# Side-chain changes in a minibinder against a bacterial adenosine deaminase

The site on this bacterial adenosine deaminase posed a mixed chemical problem: acidic loops lay beside a helix rich in leucine, valine and phenylalanine. A binder had to cover nonpolar surface while accommodating carboxylates, which are costly to strip of water. The starting design, a 92-residue minibinder, met the site mainly through its N-terminal loop and first helix.

Target sequence: MKNFDPKYNDIPKTEIHCHLEGAIRTQTIIDIAREYNLELPSYEAAELDRHVKVYNQLSDLQSVLDAFAIFQNSITSPAVFERIAWELFEDCAKQNIKLFEVRFSPDWAFHGHNVDWDACLDGLLRAKERAENELDMAIGIIAITSRGMGAESCVKTVDWAIHHKKHIQAVDLADGELFYPAKDFVKPILKARDAGLKVTIHTGEDTPASYVIDTIHNFHPDRIGHGIHSIEDMKAVDLIKEKGITLEVNPWSNYLTNSVPTIEEHPLKKLFDLGVRVTINSDDPEVLETNVNNEYRIAHEILGMSMEDIATCNRYAFESSFIAEAAKQRIWDKYFINNGSNPQAGELP

Starting binder: GKKYYLSDLGTRLVRSLIRKVARKADRAGGNADLAVKELEKMLDTAKNSNFPESDIKYLSNLLTNDIELVKKVKAKEGKFDLEEYEKLARAQ

Modelled complex:
């Protein structure tokens, strides 16, 4: 459902919730497999899409397991990591995205390939510098810790992110919340915050509002990934507002993962109308066959947000972005100051 | 070859598949036995996979829990009721 309608594509945009591992082009998976002699169910892009895209193909448990084996197995070297990062930034620029935060889980992404994490980060930083120069973007980087890989993986990832805090702005905690108790991850995540990193946490995506409340109390996050089921309990909504937390909302992802029963029932507009600071994102754009233009179409044409409401979401993304203030201010002044038709006085980027 | 972990999205897609089984059972006249059979098949698939023991344990706990929810709804309602099932699934 990739969209390039000028109505949406011509708007300068923000995206602060995008997984690098979910943004690999199908042809790039094929190219990597040929270069590194990896097995695929097909080396024809149209057929491989049947194995690696959610909307049309992932209909049983074995298909899901096989797809994620393909994705993880593809990230084979620092050169590959640099290529997929550049291609994501290029795909973002085509959509007129000017403020962009990329996230990835190094322990997940690099698992089984014996790659040097620092060399992969250097590759990402070269792609970022190129994109900043050639595509006129401001780019931030978030290191994801994965609950499913355990507390030791979380500690390793956090310590690595702290070591590279000149380049990595934040840490995240992702993966399923059910059966992975928060207590195992609190200490390393708070260590990252004490070291000066920002914190975002996936919660309330397919879990109830009580998980959102607990996450806020345990982790004190700056942002929450998804958080959409906060709509079920005004205590959660009020706490989010009180703490000044911004939600990273991914409407199409939430529909395709059955986190909401229909796209029309997605609570994005309801949360916005309650005064929650929401933003609009694509999550895993290649796997989900979406882009931010399509997410804007959903928000406007299906969920009833005005274009002014969507512009407000971009302002929320700027205000909560972990990107350095000077870079945010430059991008805002060049592309967004006239789009915020009633700009608030003061300390925006 | 044998070092695959489910990602955040992968975990959510498994929960999506479970919800699709529930909808299939609802469309089949509230057929709880169909739902249990399908979820048990998924459980066997998970247990026979090349994924790490931690992921297999997570998937097994998830599937077993939902099998028990289906049985609980059947015992209470006399058949599978999607609305009651969804309510219970989200309450966890």
């Amino acid at each position: 459902m990739k969209n390039f309608d000028p109505k949406y594509n011509d708007i300068p945009k923000t995206e602060i919730h995008c997984h690098l591992e979910g943004a690999i082009r199908t042809q790039t998976i094929i190219d990597i497999a040929r270069e590194y002699n990896l097995e695929l169910p097909s080396y024809e892009a149209a057929e491989l899409d049947r194995h690696v895209k959610v909307y049309n193909q992932l209909s049983d448990l074995q298909s899901v397991l096989d797809a994620f084996a393909i994705f993880q197995n593809s990230i084979t070297s620092p050169a590959v990591f640099e290529r997929i990062a550049w291609e994501l930034f290029e795909d973002c620029a085509k959509q007129n995205i000017k403020l962009f935060e990329v996230r990835f889980s190094p322990d997940w992404a690099f698992h089984g390939h014996n790659v040097d994490w620092d060399a992969c980060l250097d590759g990402l930083l070269r792609a970022k510098e190129r994109a900043e120069n050639e595509l006129d973007m401001a780019i931030g980087i978030i290191a994801i810790t994965s609950r499913g890989m355990g507390a030791e993986s979380c500690v390793k990832t956090v310590d690595w992110a702290i070591h590279h805090k000149k380049h990595i702005q934040a840490v995240d905690l992702a993966d399923g919340e059910l059966f992975y108790p928060a207590k195992d991850f609190v200490k390393p995540i708070l260590k990252a915050r004490d070291a000066g990193l920002k914190v975002t946490i996936h919660t309330g995506e397919d879990t109830p509002a009580s998980y959102v409340i607990d996450t806020i109390h345990n982790f004190h996050p700056d942002r929450i990934g998804h958080g959409i089921h906060s709509i079920e309990d005004m205590k959660a909504v009020d706490l989010i507002k009180e703490k000044g937390i911004t939600l990273e909302v991914n409407p199409w992802s939430n529909y395709l993962t059955n986190s909401v029963p229909t796209i029309e029932e997605h609570p994005l507009k309801k949360l916005f109308d309650l005064g929650v600071r929401v933003t609009i994102n694509s999550d895993d754009p290649e796997v989900l066959e979406t882009n931010v233009n399509n997410e804007y179409r959903i928000a406007h044409e299906i969920l009833g947000m005005s274009m002014e409401d969507i512009a407000t979401c971009n302002r929320y993304a700027f205000e909560s972005s972990f990107i350095a203030e000077a870079a945010k201010q430059r991008i805002w002044d060049k592309y967004f100051i006239n789009n915020g038709s009633n700009p608030q006085a003061g300390e925006l980027p | 070859g044998k070092k695959y972990y489910l990602s955040d999205l992968g975990t959510r897609l498994v929960r999506s598949l479970i919800r699709k089984v529930a909808r299939k059972a609802d469309r089949a006249g509230g057929n709880a036995d169909l739902a249990v059979k399908e979820l048990e098949k998924m459980l066997d698939t998970a247990k026979n996979s090349n994924f790490p023991e931690s992921d297999i344990k997570y998937l097994s706990n998830l599937l077993t829990n939902d099998i028990e929810l289906v049985k609980k709804v059947k015992a209470k309602e006399g058949k599978f009721d999607l609305e009651e099932y969804e309510k219970l699934a989200r309450a966890q």

All structures and binding outcomes here were computed by a prediction model, not measured. Each round changed binder residues in the template, the best design up to that point.

## Round 1: Arg19 to Lys, Asn50 to Asp, Phe51 to Tyr

Arg19, in the first helix, hydrogen-bonded to the backbone of target Thr257 and Asn258. In a loop, Asn50 had no steady partner and Phe51 rested on target Leu65.

The variant was a better predicted binder and became the template. Lys19 kept the Asn258 bond, and Asp50 stayed unengaged. Tyr51 retained Leu65 and added hydrogen bonds to the backbone of target Leu65 and Ala69. Its hydroxyl may have helped, although no change was tested alone.

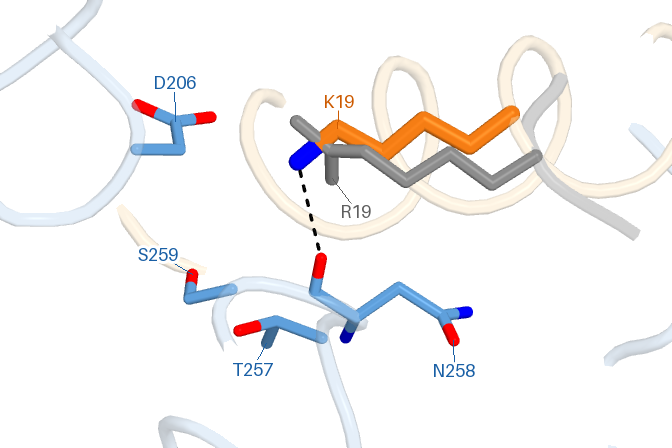
Binder Arg19 (old side chain, gray) to Lys (new, orange), near target Asp206, Thr257 and Asn258 (blue). Dashes in these pictures mark polar contacts in a single prediction; only those that persist from model to model count as bonds in the text.

## Round 2: Leu6 to Asp, Gly10 to Ser

Leu6, in the N-terminal loop, touched target Leu65 and Phe68, and its backbone bonded to Trp108. Gly10, in the first helix, grazed target Val64 and Phe68.

A large predicted loss followed. Asp6 abandoned leucine's partners for target Gly148 and lay near Asp175, while Ser10 met Phe68. Trading nonpolar contact for charge repulsion probably contributed.

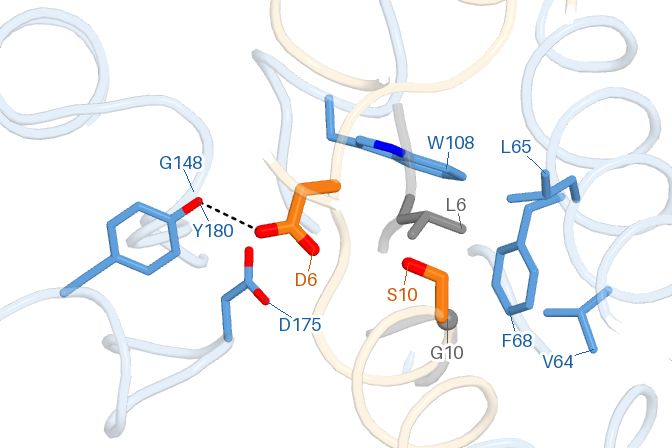
Leu6 to Asp and Gly10 to Ser, with target Leu65, Phe68, Gly148 and Asp175.

## Round 3: Leu9 to Tyr, Leu17 to Thr

Both leucines belonged to the first helix. Leu9 sat against target Phe68, Asp284, Val287 and Leu288, and Leu17 against Ser59, Asp60 and Leu61.

This design ranked far lower. Thr17 kept its neighbors, but Tyr9 lost target Phe68, and binder Leu13 slid from target Val54 and Phe68 toward Leu58. The larger ring may have unseated the helix.

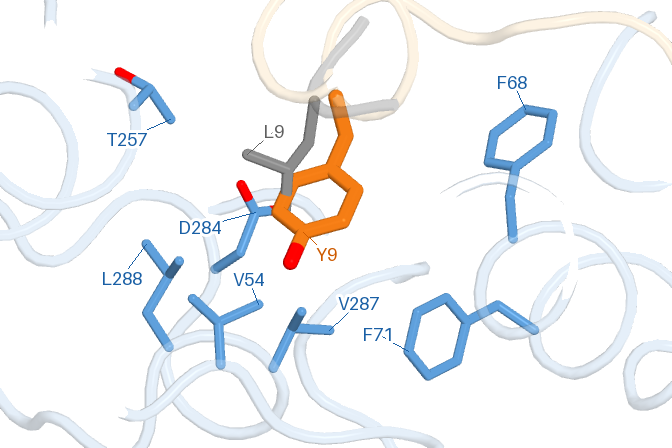
Leu9 to Tyr, among target Phe68, Asp284, Val287 and Leu288.

## Round 4: Leu6 to Asp, Arg12 to Gln

Leu6 lay on target Leu65 and Phe68. Arg12, in the first helix, formed salt bridges with target Glu205, Asp283 and Asp284.

The pair underperformed badly in silico. Asp6 again approached target Asp175, and Gln12 touched Glu205 and Thr257 without salt bridges. Adding a negative charge and removing a positive one probably both suited this acidic site poorly.

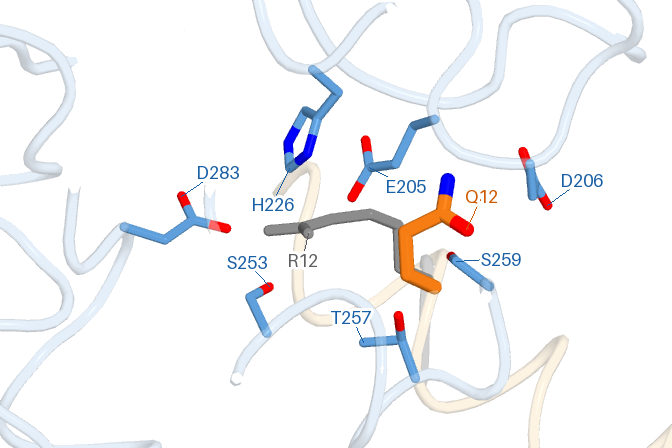
Arg12 to Gln, near target Glu205, Thr257 and Asp283.

## Round 5: Lys2 to Leu, Lys19 to Tyr, Lys20 to Asn

Lys2, near the N-terminus, hydrogen-bonded to target Asn73 and His113. Lys19 bonded to the backbone of target Asn258, which Lys20 only brushed.

The result was a poorer predicted binder. Leu2 and Tyr19 lost the lysines' hydrogen bonds, while Asn20 reached target Leu58 and the Gln57 backbone. The new contacts apparently did not offset the lost bonds or positive charge.

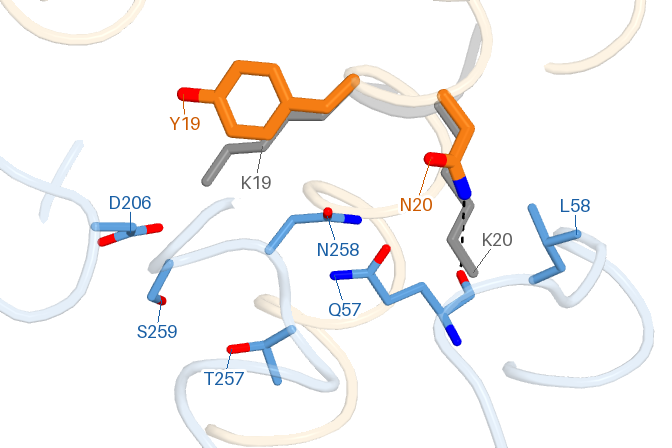
Lys19 to Tyr and Lys20 to Asn, with target Gln57, Leu58 and Asn258.

## Round 6: Ser7 to Leu, Arg23 to Asn, Ala46 to Ile

Loop residue Ser7 nestled against target Phe68 and Trp108, and Arg23 hydrogen-bonded to target Asn258. Ala46, in the second helix, skimmed target Leu61.

The changes were computed to be strongly unfavorable. Leu7 extended to target Glu21, Ile46 reached Leu65, and Asn23 had no steady partner. Nonpolar bulk beside a carboxylate and the missing hydrogen bond were both plausible costs.

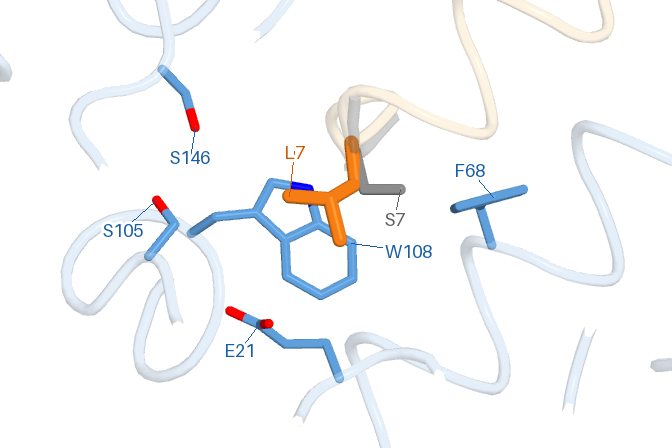
Ser7 to Leu, beside target Glu21, Phe68 and Trp108.

## Round 7: Arg15 to Leu, Tyr58 to Met

Arg15, in the first helix, touched target Leu178 and formed a salt bridge with Asp206. Tyr58, in the third, leaned on target Phe179 and Tyr180.

The ranking was essentially unchanged, and the template stayed. Leu15 lost the bridge but added target Phe179, while Met58 kept both aromatic partners. Nonpolar contact may have compensated for the ion pair.

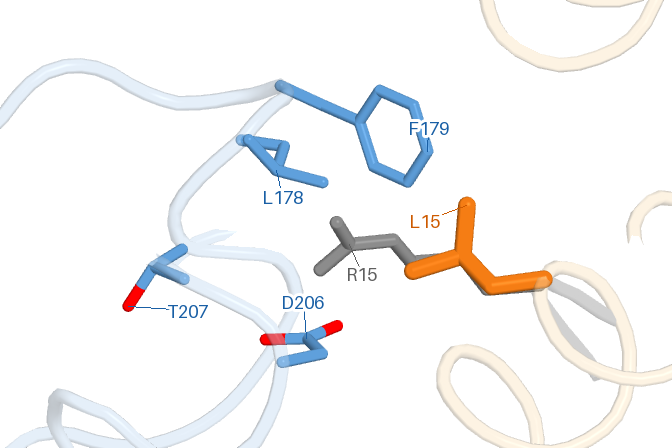
Arg15 to Leu, with target Leu178, Phe179 and Asp206.

## Round 8: Tyr5 to Glu, Arg12 to Asn, Ala46 to Leu

Loop residue Tyr5 touched target His111 and Met149, with backbone bonds to Gln72 and Trp108. Arg12 engaged the acidic cluster around target Asp283, and Ala46 lay lightly on target Leu61.

The variant was a much poorer predicted binder. Glu5 lost target His111 and Gln72, Asn12 hydrogen-bonded to Glu205, and Leu46 made only glancing contact. As in round 4, a neutral amide seemed unable to replace arginine's salt bridges, although other changes accompanied it both times.

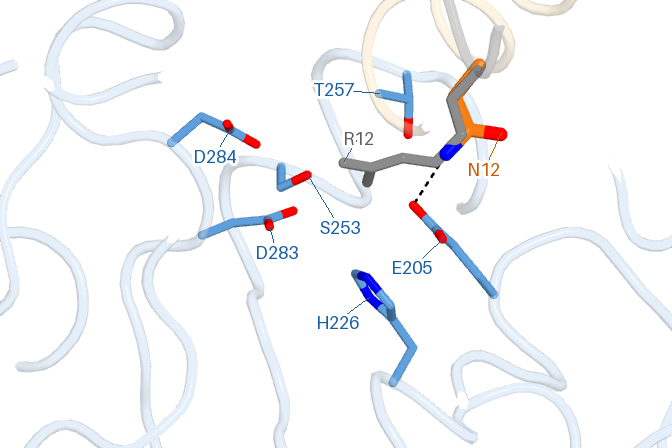
Arg12 to Asn, facing target Glu205, Asp283 and Asp284.

## Round 9: Leu9 to Val, Tyr58 to Phe

Leu9 spanned target Phe68, Asp284, Val287 and Leu288, while Tyr58 met target Phe179 and Tyr180.

The predicted loss was large. Val9 no longer reached target Val287 or Leu288, and Phe58 lost Phe179. Binder Arg90 also lost its salt bridge to target Glu232. Valine was probably too short for its pocket, though other losses may have contributed.

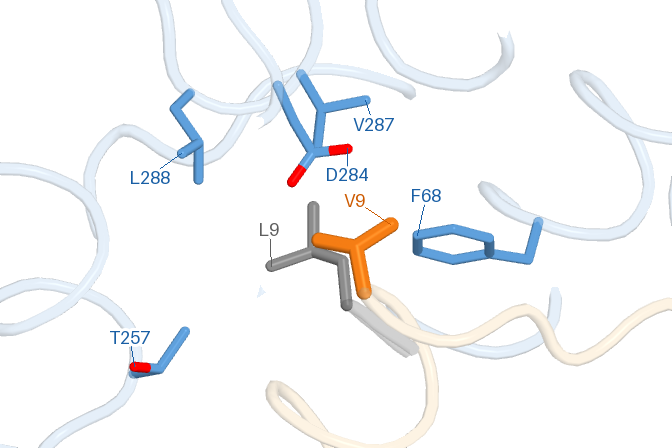
Leu9 to Val, with target Phe68, Asp284, Val287 and Leu288.

## Round 10: Leu9 to Ile, Leu13 to Phe, Tyr58 to Leu

Leu9 occupied the pocket between target Phe68 and Val287. One turn along, Leu13 touched target Val54, Val64 and Phe68, and Tyr58 again lay on target Phe179 and Tyr180.

The combination ranked far lower. Ile9 lost target Val287 and Leu288, which Phe13 now reached along with Thr257; Leu58 kept tyrosine's partners. Shape seemed to matter more than nonpolar bulk.

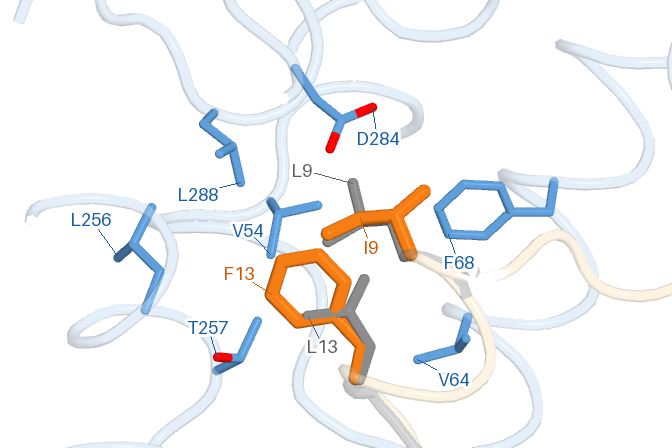
Leu9 to Ile and Leu13 to Phe, among target Val54, Phe68 and Leu288.

## Round 11: Asn65 to Met, Asp66 to Asn

In the third helix, Asn65 touched target Phe179, and Asp66 had no steady partner.

This variant outperformed the template in silico and replaced it. Met65 covered target Leu178 as well as Phe179, Asn66 remained unengaged, and binder Lys19 gained a salt bridge to target Asp206. Methionine plausibly suited the nonpolar patch, but removing a negative charge could also have helped.

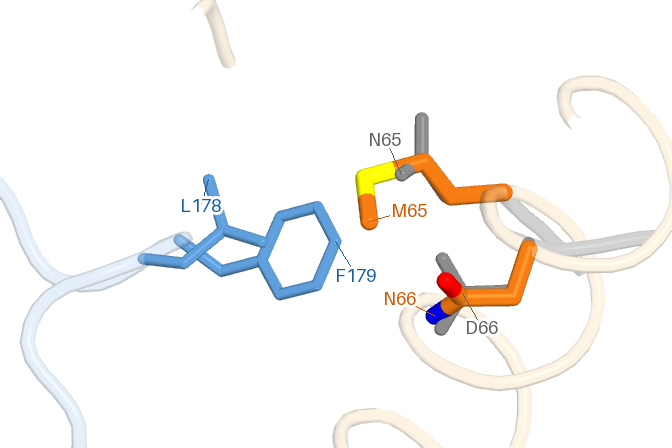
Asn65 to Met and Asp66 to Asn, near target Leu178 and Phe179.

## Round 12: Thr11 to Ser, Asp55 to Ser, Gln92 to Met

Thr11, in the first helix, hydrogen-bonded to target Asp175. Asp55, in the third, lacked a steady partner, and the backbone of terminal Gln92 bonded to target Tyr211.

The changes were computed to be neutral and were not kept. Ser11 and Met92 preserved those bonds, and Ser55 stayed free. A hydroxyl apparently sufficed at position 11, and a backbone bond at 92 needed no particular side chain.

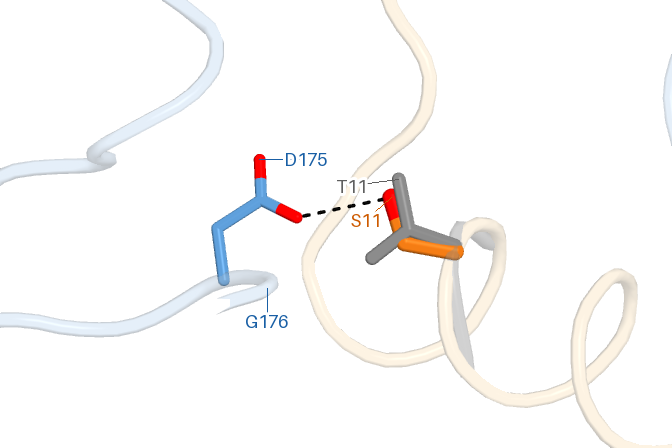
Thr11 to Ser, beside target Asp175 and Gly176.

## Round 13: Leu9 to Phe, Leu17 to Phe

In this template, Leu9 contacted target Phe68, Asp284 and Val287, and Leu17 contacted Ser59, Asp60 and Leu61.

The design ranked lower. Both rings kept those partners, with Phe9 adding target Val54, Thr257 and Leu288, and Phe17 adding Leu58 and Val64. The contacts did not explain the loss; crowding was one possibility.

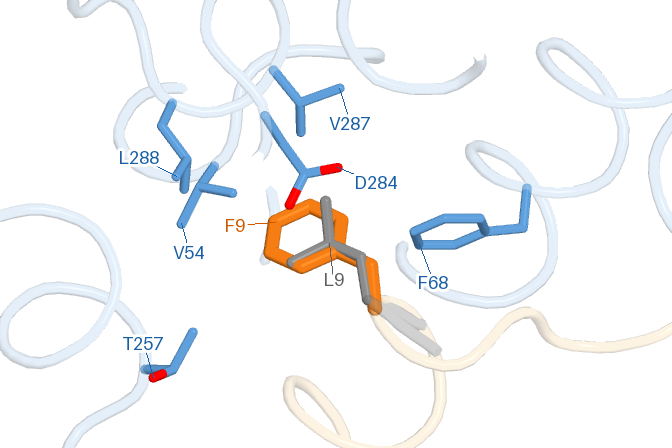
Leu9 to Phe, among target Val54, Phe68, Val287 and Leu288.

## Round 14: Asp8 to Trp, Arg90 to Ser

Asp8, opening the first helix, bonded to the backbone of target Asp175 despite the like charges of Asp175 and Glu205. Arg90, in the fourth helix, touched target Pro208 and paired with Glu232.

A large predicted loss resulted. Trp8 reached target His19, Glu21 and Trp108 but lost the backbone bond, and Ser90 lost the salt bridge. Any relief from repulsion was apparently outweighed by these losses or by the indole's bulk.

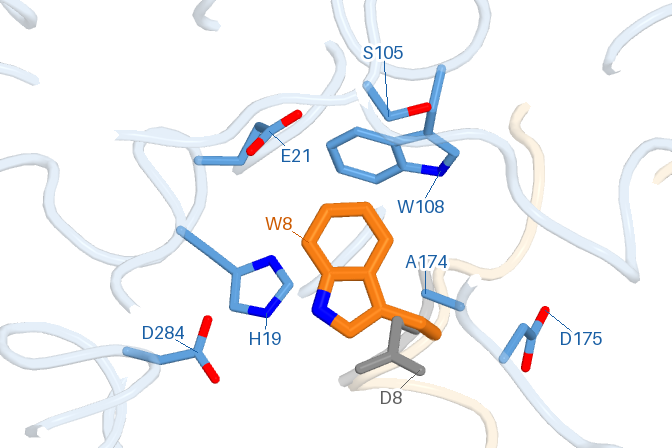
Asp8 to Trp, near target His19, Glu21, Trp108 and Asp175.

## Round 15: Leu13 to Ile, Leu62 to Ala

Leu13 lay against target Val54, Val64 and Phe68. Leu62, in the third helix, touched target Phe179.

The variant underperformed in silico. Both replacements kept the same partners, so the contacts offered no clear explanation. Altered branching or reduced nonpolar area may have loosened the fit.

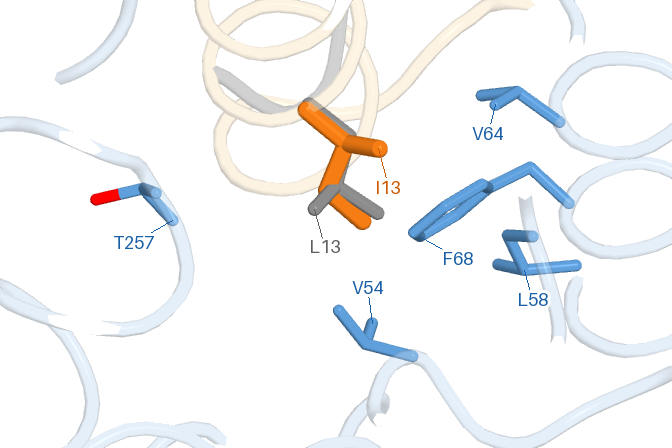
Leu13 to Ile, with target Val54, Val64 and Phe68.

## Round 16: Gly10 to Ala, Leu62 to Thr

Gly10 passed close to target Val64 and Phe68, while Leu62 rested on target Phe179.

The pair was computed to be unfavorable. Ala10 pressed on target Phe68, Thr62 only grazed Phe179, and binder Leu6 and Val14 lost target Leu65 and Leu61, respectively. As with serine, a side chain at position 10 may have displaced the helix, though shortening Leu62 could also have been responsible.

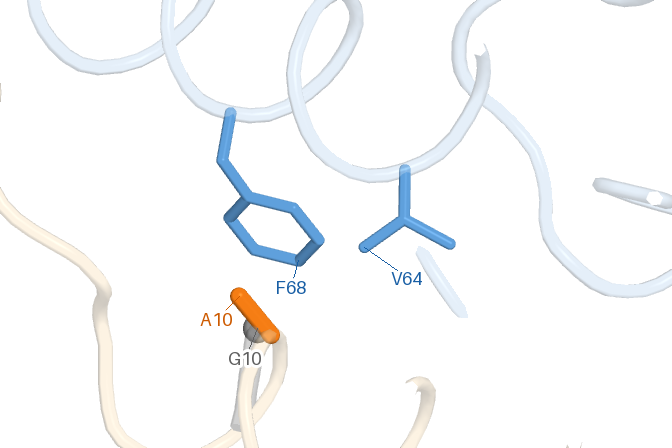
Gly10 to Ala, facing target Val64 and Phe68.

## The final design

The best design came from round 11 and was a far better predicted binder than the start, with a confidently modelled interface. It carried Arg19 to Lys, Asn50 to Asp, Phe51 to Tyr, Asn65 to Met and Asp66 to Asn.

Final binder: GKKYYLSDLGTRLVRSLIKKVARKADRAGGNADLAVKELEKMLDTAKNSDYPESDIKYLSNLLTMNIELVKKVKAKEGKFDLEEYEKLARAQ

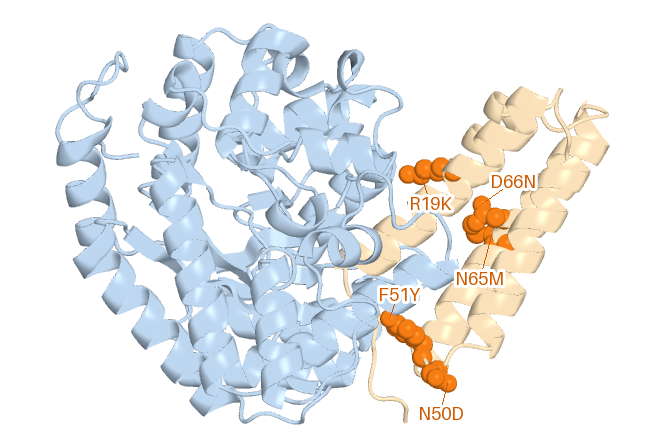
The final complex, with the target pale blue, the binder pale orange and the changed side chains as orange spheres.

## What the predictions favored

Because changes always came in groups, these preferences were inferred. The predictions favored an interface carried by the binder's N-terminal loop and first helix: Arg12 against target Glu205, Asp283 and Asp284, leucines at 6, 9, 13 and 17 on the nonpolar surfaces, and small residues at 7 and 10. A hydroxyl suited position 11, and Asp8 was retained despite its acidic neighbors.

Around this core, they favored hydrogen-bond donors at binder positions 19, 23 and 51, Arg90 opposite target Glu232, and nonpolar Leu62 and Met65 on target Phe179. Binder positions 15, 55, 58 and 92 showed some tolerance.

The predictions argued against an acid at binder position 6, a neutral amide at 12, added bulk at 7, 8 or 10, and aromatic or β-branched replacements for the leucines at 9, 13 and 17, even where these touched more of the target.